# Reshaping a nanobody against an anti-sigma factor antagonist

The nanobody covers a surface of its target, an anti-sigma factor antagonist, where helices and neighbouring loops present hydrophobic side chains among charged ones.

Target sequence: MTPESDDRAPEPPAANPYARTRVDGGFTVVAAAGELDLATAGFLAEHLDAATATARPDVLVDLRGVEFFDCSGLRVLCRADSRAREQGGRLRVVTDDPRLHRLLRATGLWARFTPLPAIPRAQ

Starting nanobody: QLQLVESGGGLVQAGGSMRLSCAASGSKSSTIVGWHRQAPGKQRELVAAIFSEIQSADDSVKGRFTISRDNTKNTVYLQMNSLKVEDTAVYYCARLDYFKAEWDYWGQGTQVTVSS

Predicted complex (target, then binder):
């Protein structure tokens, strides 16, 4: 049994073609890229699982590098958001894609993710 | 092949409960289904949506309405509790066209009337 009780945050997973994680000021940025569909959403999920595994996570999912984003990608985001809230934290998304904006509004998820146009400056 | 048929509407007193059913034959668990409502003189508005295990609900009904799905019956439910007169509307079941991000297929609707 390996204790997860040391005070250091877990190392982020290695970058892959669909996801890269970094720490930026006070929040963890998970940059997604490429086509996120049933076959590839798991690569993003791996990074989001790690980013939300800490206490009070503050996660930004940067979707600006995503070429295609389907229902599988949306499911992964919703799961990660729920995990962040369960740990007392939050998850936000960065995107200015009009189709993704329409999807979030149509599904009633806009208020949950309120997309940001750019990565905010750390405060 | 997709058919959306609403049922379960009717008259109910304020504070009461009602469950609407949307028989969504030809749908899959990944199909995004939403309940919408249109009150007289108002535009149609989303009430709640469901896809896979993820649910959303409008703030005006949060805590009172619950959307759920029974995939063995291809049916989506809207459980409505603590009903208010302002919940009076025609309730519609709809499917989202994922690629257009638009609700493009609608049932015929079922009337819900909440009396004081």
């Amino acid at each position: 049994m390996t204790p997860e009780s040391d005070d250091r945050a877990p190392e982020p997973p290695a970058a892959n073609p669909y996801a890269r994680t970094r720490v930026d000021g006070g929040f963890t940025v998970v940059a997604a890229a490429g086509e996120l569909d049933l076959a590839t959403a798991g690569f993003l999920a791996e990074h989001l699982d790690a980013a939300t595994a800490t206490a009070r996570p503050d996660v930004l999912v940067d979707l600006r590098g995503v070429e295609f984003f389907d229902c599988s990608g949306l499911r992964v985001l919703c799961r990660a958001d729920s995990r962040a809230r369960e740990q007392g934290g939050r998850l936000r998304v960065v995107t200015d894609d009009p189709r993704l904006h329409r999807l979030l509004r149509a599904t009633g998820l806009w208020a949950r993710f309120t997309p940001l146009p750019a990565i905010p400056r750390a405060q | 092949q997709l058919q959306l048929v609403e049922s379960g509407g009717g008259l109910v007193q304020a504070g009461g409960s009602m469950r609407l059913s949307c028989a969504a034959s030809g749908s899959k668990s990944s199909t995004i289904v939403g309940w919408h409502r249109q009150a007289p003189g108002k535009q149609r508005e989303l009430v709640a949506a469901i896809f896979s295990e993820i649910q959303s609900a409008d703030d005006s009904v949060k805590g009172r309405f619950t959307i759920s799905r029974d995939n063995t019956k291809n049916t989506v439910y809207l459980q409505m509790n603590s009903l208010k007169v302002e919940d009076t509307a025609v309730y519609y079941c709809a499917r989202l066209d994922y690629f257009k991000a638009e609700w493009d297929y609608w049932g015929q609707g079922t009337q819900v009337t909440v009396s004081s």

Binding has not been measured: all structures and outcomes here are computed predictions. Numbering is sequential along each chain and follows no antibody scheme. Each round makes replacements in the running best binder, and they carry forward only if the design improves.

## Round 1: Y98F

How does Y98F alter the way the binder recognises the target?

Result: Predicted recognition improves. In the binder's CDR3 loop, Y98 hydrogen-bonds to the backbone of target F69, D70 and C71, and through its own backbone to target R99. Phenylalanine loses these bonds, keeps the packing against target F69, D70, C71 and L103, and adds L74. The site seems to prefer a nonpolar ring. Y98F carries forward.

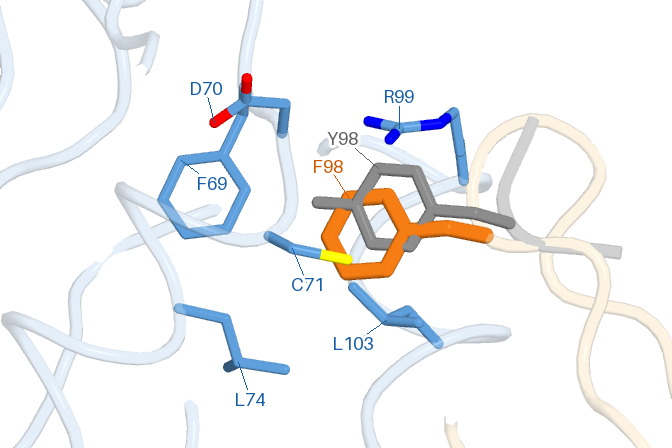
Y98F beside target F69, D70, C71, L74 and L103, with the old side chain gray, the new one orange and target residues blue. The close-ups each come from a single predicted structure, whose polar contacts are dashed; the text follows the consensus of the predictions, so the two can differ.

## Round 2: F98L + W103Q

May I ask whether F98L + W103Q is bad news for binding?

Result: Yes, predicted binding worsens. Leucine retains only target D70 of the ring's partners, and glutamine loses the tryptophan's hydrogen bond to the backbone of target A106. The binder also shifts its pose. Neither replacement can be blamed alone.

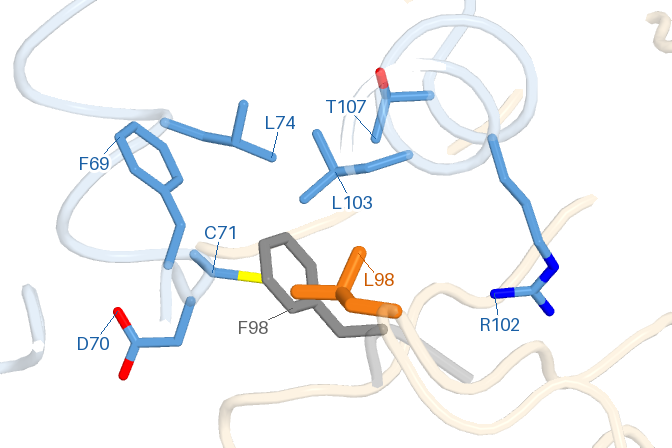
F98L among target F69, D70, C71, L74 and L103.

## Round 3: W103G

Is W103G better, worse or the same as the running best for binding?

Result: Worse, in the prediction. The bond to target A106 disappears, binder A101 leaves target R102 and L103, and binder F98 leaves target F69. Glycine's flexibility may loosen CDR3, which would explain losses beyond the replaced residue.

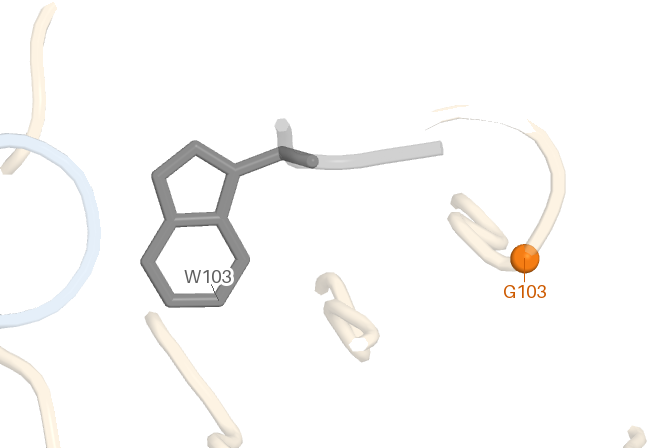
W103G, with the old binder laid onto the new pose.

## Round 4: S30D + A49T + F98V

Is S30D + A49T + F98V a gain, a loss or neutral for binding?

Result: Neutral, as modelled. The smaller valine loses target C71 and L74, while binder T49 gains a hydrogen bond to the backbone of target A106 and binder D30 only grazes the surface. Elsewhere, binder S56 and W103 lose their hydrogen bonds and F51 repacks. Gains may offset losses, and the running best stays.

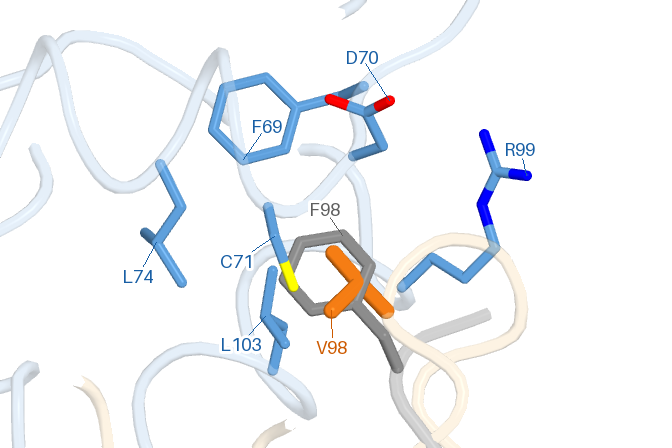
F98V beside target F69, D70, C71, L74 and L103.

## Round 5: F98Y + K100N

Is F98Y + K100N a stronger binder than the running best?

Result: No, it is predicted to be weaker. Tyrosine bonds to the backbone of target C71 but gives up L74 and F69, and binder W103 loses its bond to target A106. Asparagine keeps the backbone bond to target R102. Round 1 makes the restored hydroxyl the likelier cause.

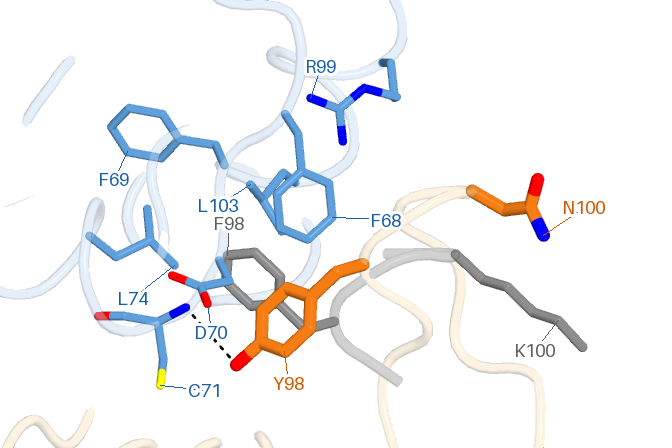
F98Y + K100N with target F68, D70, C71, L74 and L103.

## Round 6: F51L + E53D + W103S

What does F51L + E53D + W103S do to affinity?

Result: It leaves predicted affinity about the same. In CDR2, leucine trades the ring's contacts with target L74 and L109 for T107, while aspartate forms a new salt bridge to target R75. Serine loses the bond to target A106. The charge pair may compensate for the losses, but nothing carries forward.

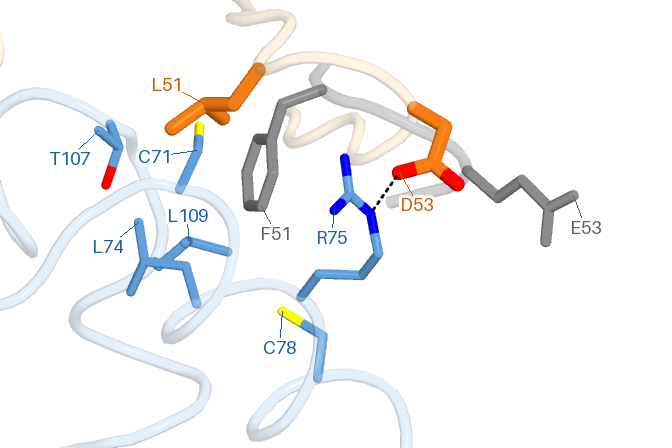
F51L + E53D near target L74, R75, T107 and L109.

## Round 7: F99Y

How does F99Y change recognition of the target?

Result: Predicted recognition is essentially unchanged. Binder F99 rests against target F68 and D70, and its backbone bonds to target R99, whereas tyrosine holds no lasting contact. The contacts do not explain why this costs so little.

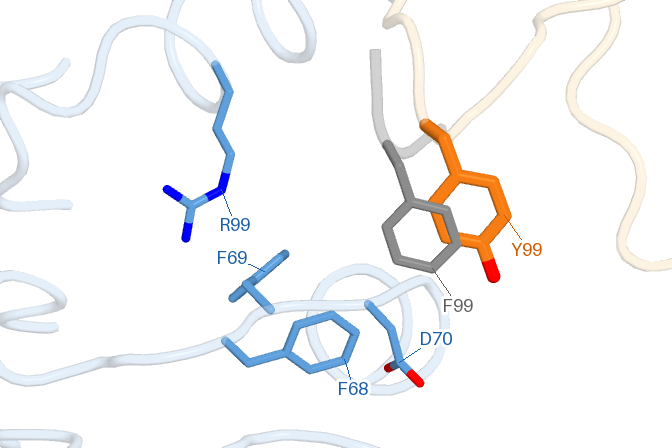
F99Y near target F68, F69, D70 and R99.

## Round 8: I54L + F99Y

Would I54L + F99Y be bad news for binding?

Result: No, the prediction is neither good nor bad. Leucine meets target C78 just as isoleucine does, and tyrosine here retains target F68. Both replacements roughly preserve size, which may be why they are tolerated. Neither is kept.

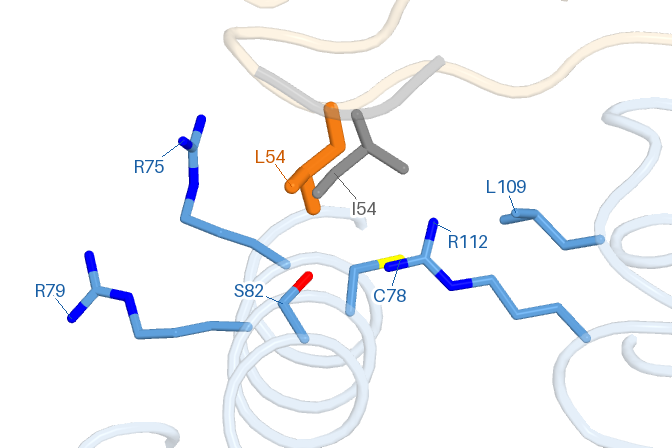
I54L near target R75, C78 and L109.

## Round 9: F51L + L96R

Does F51L + L96R bind better, worse or the same as the running best?

Result: Far worse, by prediction. The variant cannot be placed reliably, so its contacts are unknown. Binder L96 lies at the edge of target L103, A106 and T107, a setting with little to offer a charge. Since F51L is tolerated in round 6, albeit in different company, arginine is the likelier culprit.

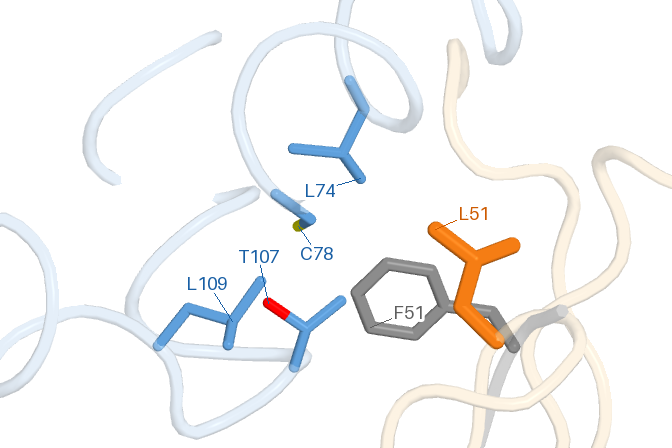
F51L, with the variant laid onto the earlier pose, near target L74, C78, T107 and L109.

## Round 10: F98K

Should F98K be labelled a gain, a loss or neutral for binding?

Result: A large predicted loss. No dependable binding arrangement emerges. The phenylalanine lies against target F69, D70, C71, L74 and L103, and burying lysine's charge among these mostly nonpolar neighbours is probably costly, even with an aspartate nearby.

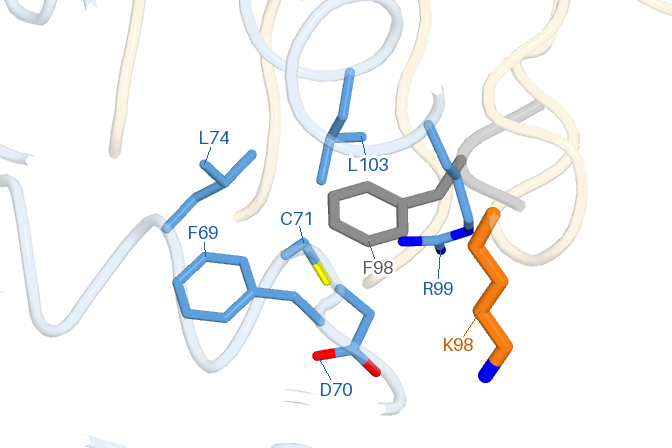
F98K with target F69, D70, C71, L74 and L103.

## Round 11: W103P

Does W103P make a stronger binder than the running best?

Result: No, it is predicted to be about equivalent. The hydrogen bond to target A106 goes, but binder L96 now packs there and binder F51 reaches target C71. Tryptophan thus appears dispensable, and rigid proline may support the loop where glycine does not. The running best stays.

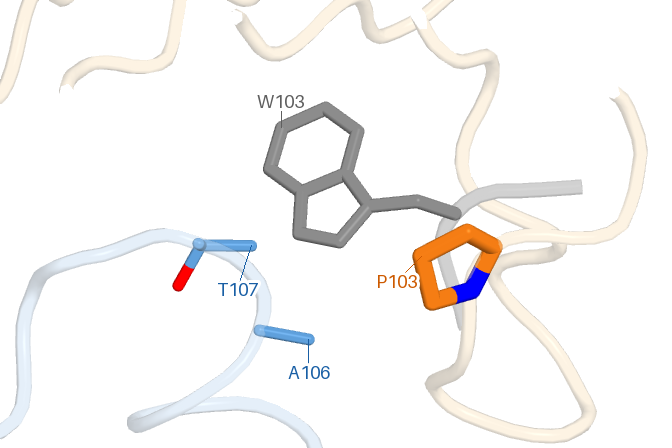
W103P beside target A106 and T107.

## Round 12: A101Q

Excuse the basic question, but what does A101Q do to affinity?

Result: It sharply reduces predicted affinity. The alanine's methyl group tucks against target R102 and L103, and with glutamine the binder finds no convincing pose. There is probably too little room for a longer, polar side chain.

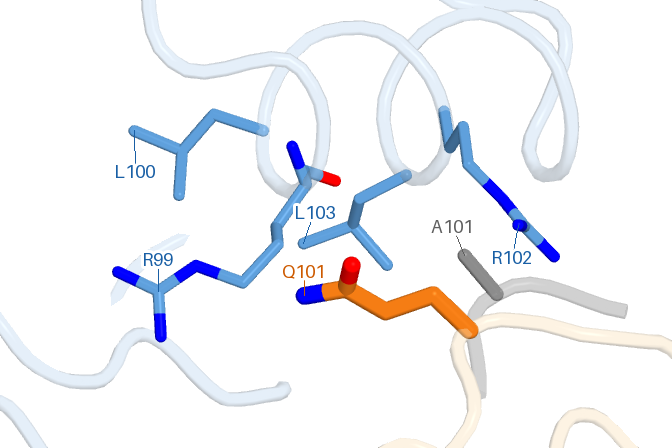
A101Q with target R99, L100, R102 and L103.

## Round 13: I54V

How does I54V affect recognition of the target?

Result: Modelled recognition stays about the same. Valine, though a carbon smaller, still reaches target C78. Together with round 8, this suggests that several aliphatic shapes fit here. Isoleucine remains.

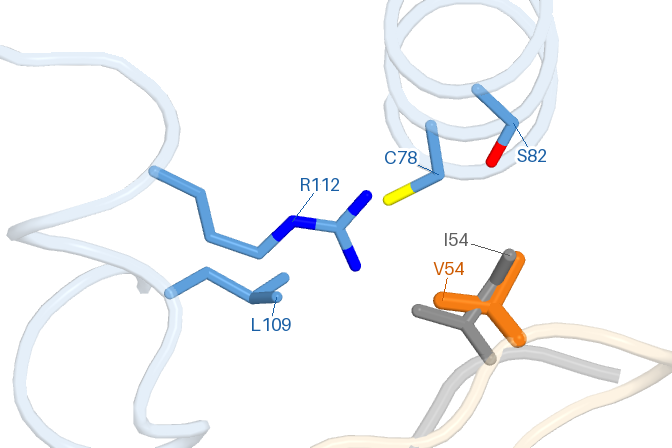
I54V near target C78, S82, L109 and R112.

## Round 14: I32F + Q55I

If you don't mind my asking, is I32F + Q55I bad news for binding?

Result: No, the prediction is good news. In CDR1, position 32 exchanges target C71 for L74 and T107. Binder F51 moves from target L74 and L109 to C71 and R75, and binder E53 also meets target R75. Binder I55 only brushes target L109 and R112. The larger ring may fill the hydrophobic patch better, though its effect is not isolated. Both replacements carry forward.

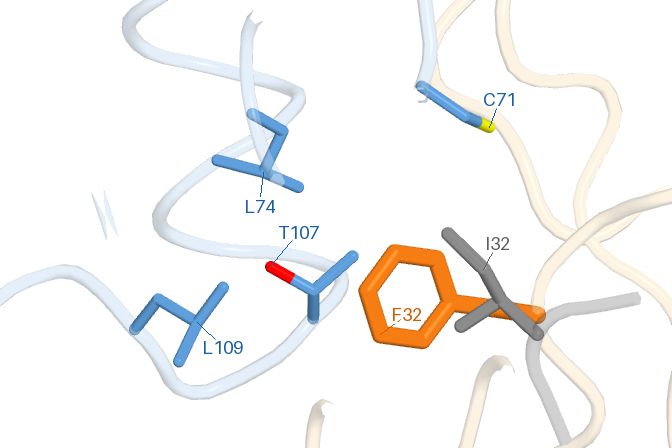
I32F among target C71, L74, T107 and L109.

## Round 15: S56T

Can you tell me whether S56T binds better, worse or the same?

Result: About the same, as computed. Threonine keeps a hydroxyl and the hydrogen bond to the backbone of target T107. Its packing extends from target G108 to T107 and L109, while binder I54 loses target L109, perhaps an even trade. It is not adopted here.

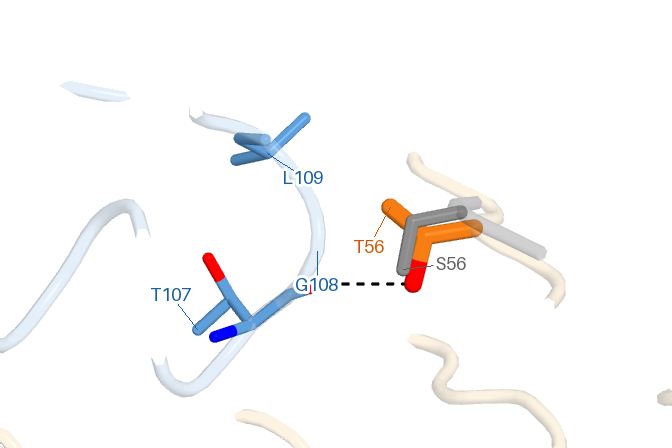
S56T beside target T107, G108 and L109.

## Round 16: T31S

Does T31S count as a gain, a loss or neutral for binding?

Result: Neutral, in the prediction. Threonine has no stable contact and serine merely skims target C71, as suits a peripheral position. Binder E53 loses target R75 without evident cost. The running best stays.

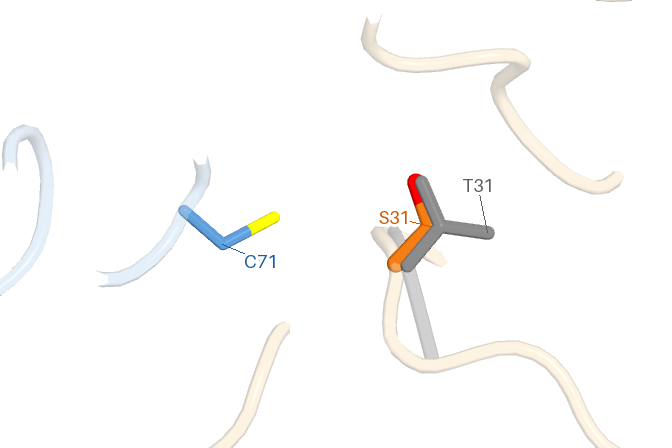
T31S near target C71.

## Round 17: S56T + K100I + W103P

Is S56T + K100I + W103P a stronger binder than the running best?

Result: Yes, it is predicted to be stronger. Threonine keeps the bond to target T107 and adds L109. The isoleucine's backbone bonds to target R102, which lysine scarcely reaches in the running best, while proline gives up target A106. Binder F51 regains target L74 and L109 as binder F32 and I54 leave target L74.

S56T and W103P are each neutral alone, the latter in an earlier design, which points to K100I or to the combination. All three carry forward.

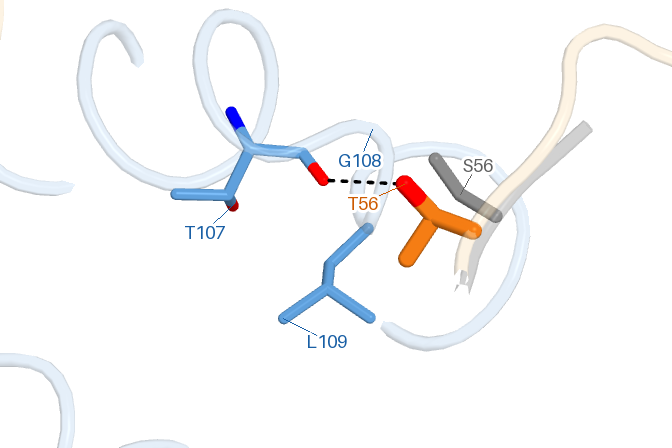
S56T with target T107, G108 and L109.

## Round 18: A49Y + I100Q

What happens to affinity with A49Y + I100Q?

Result: Predicted affinity falls steeply. Tyrosine makes only glancing contact with target A106 and T107, and glutamine preserves the backbone bond to target R102. Binder F51 loses target T107 and L109, and binder F98 repacks. Bulk at position 49 may disturb its neighbours, but the contacts do not explain so large a drop.

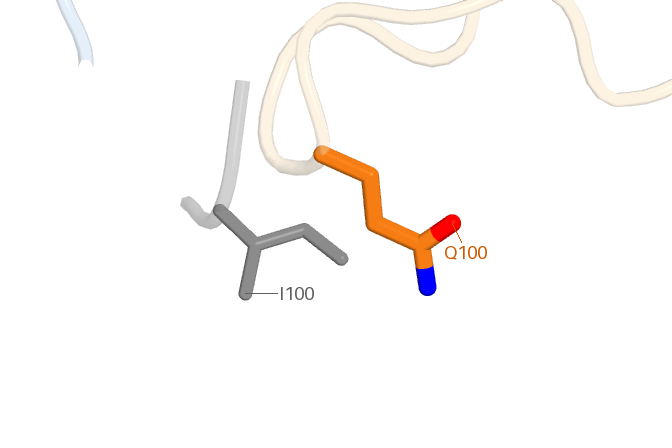
A close-up of the binder replacement I100Q.

## Round 19: E53D + F99R

How does E53D + F99R alter recognition of the target?

Result: Predicted recognition improves. Aspartate forms a salt bridge with target R75, where glutamate has no lasting contact. The binder's new arginine pairs with target E35 and still lies against target F68, though the backbone bond to target R99 is lost. Matching charges plausibly helps, but neither replacement is tested alone. Both carry forward.

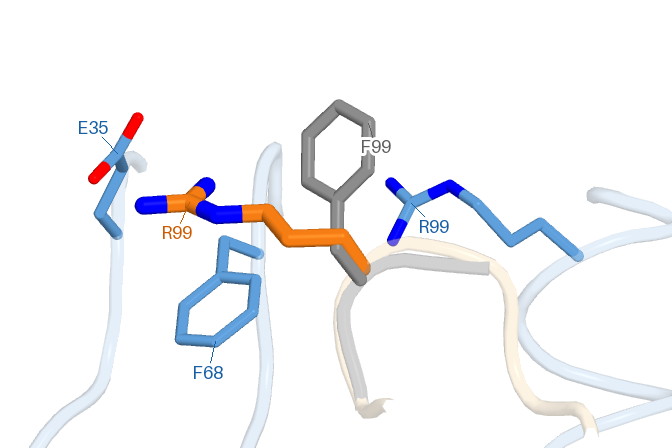
Binder F99R beside target E35, F68 and R99.

## The overall best

The best design carries I32F + E53D + Q55I + S56T + Y98F + F99R + K100I + W103P. It is predicted to bind far better than the start, with a confidently modelled interface.

Final sequence: QLQLVESGGGLVQAGGSMRLSCAASGSKSSTFVGWHRQAPGKQRELVAAIFSDIITADDSVKGRFTISRDNTKNTVYLQMNSLKVEDTAVYYCARLDFRIAEPDYWGQGTQVTVSS

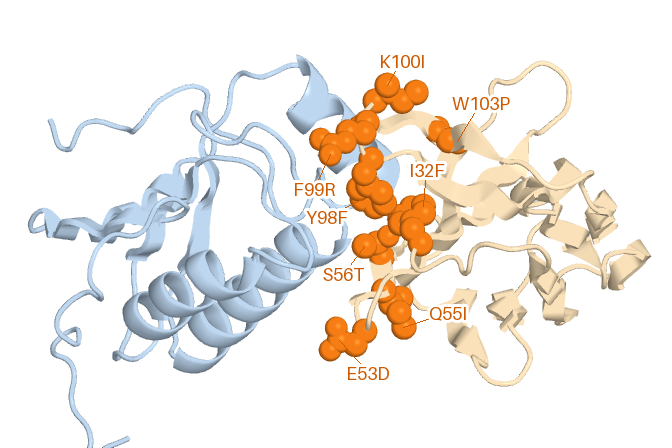
The final complex, with the target pale blue, the binder pale orange and side chains that differ from the start as orange spheres.

## What does this target want from a binder?

The predictions favor a hydrophobic centre. The clearest case is phenylalanine at binder position 98, against target F68, D70, C71 and L103. Binder F32 and F51 add rings over the patch formed by target C71, L74, T107 and L109. Small binder A101 fits against target R102 and L103, binder L96 covers target A106, and isoleucine, leucine or valine at binder position 54 serves target C78.

Around that centre, they favor complementary charges: binder D53 with target R75, binder R99 with target E35, and the unchanged binder E102 with target R102. A hydroxyl at binder position 56 bonds to the backbone of target T107, and the backbone of binder I100 bonds to target R102. Most of the adopted replacements arrive in groups, so their individual worth is uncertain.

In the binder, the predictions argue against lysine or tyrosine at 98, glutamine at 101 and glycine at 103, although proline is tolerated there. They also strongly disfavor F51L + L96R and A49Y + I100Q, which suggests keeping charge out of the hydrophobic centre and being wary of extra bulk where the binder has an alanine.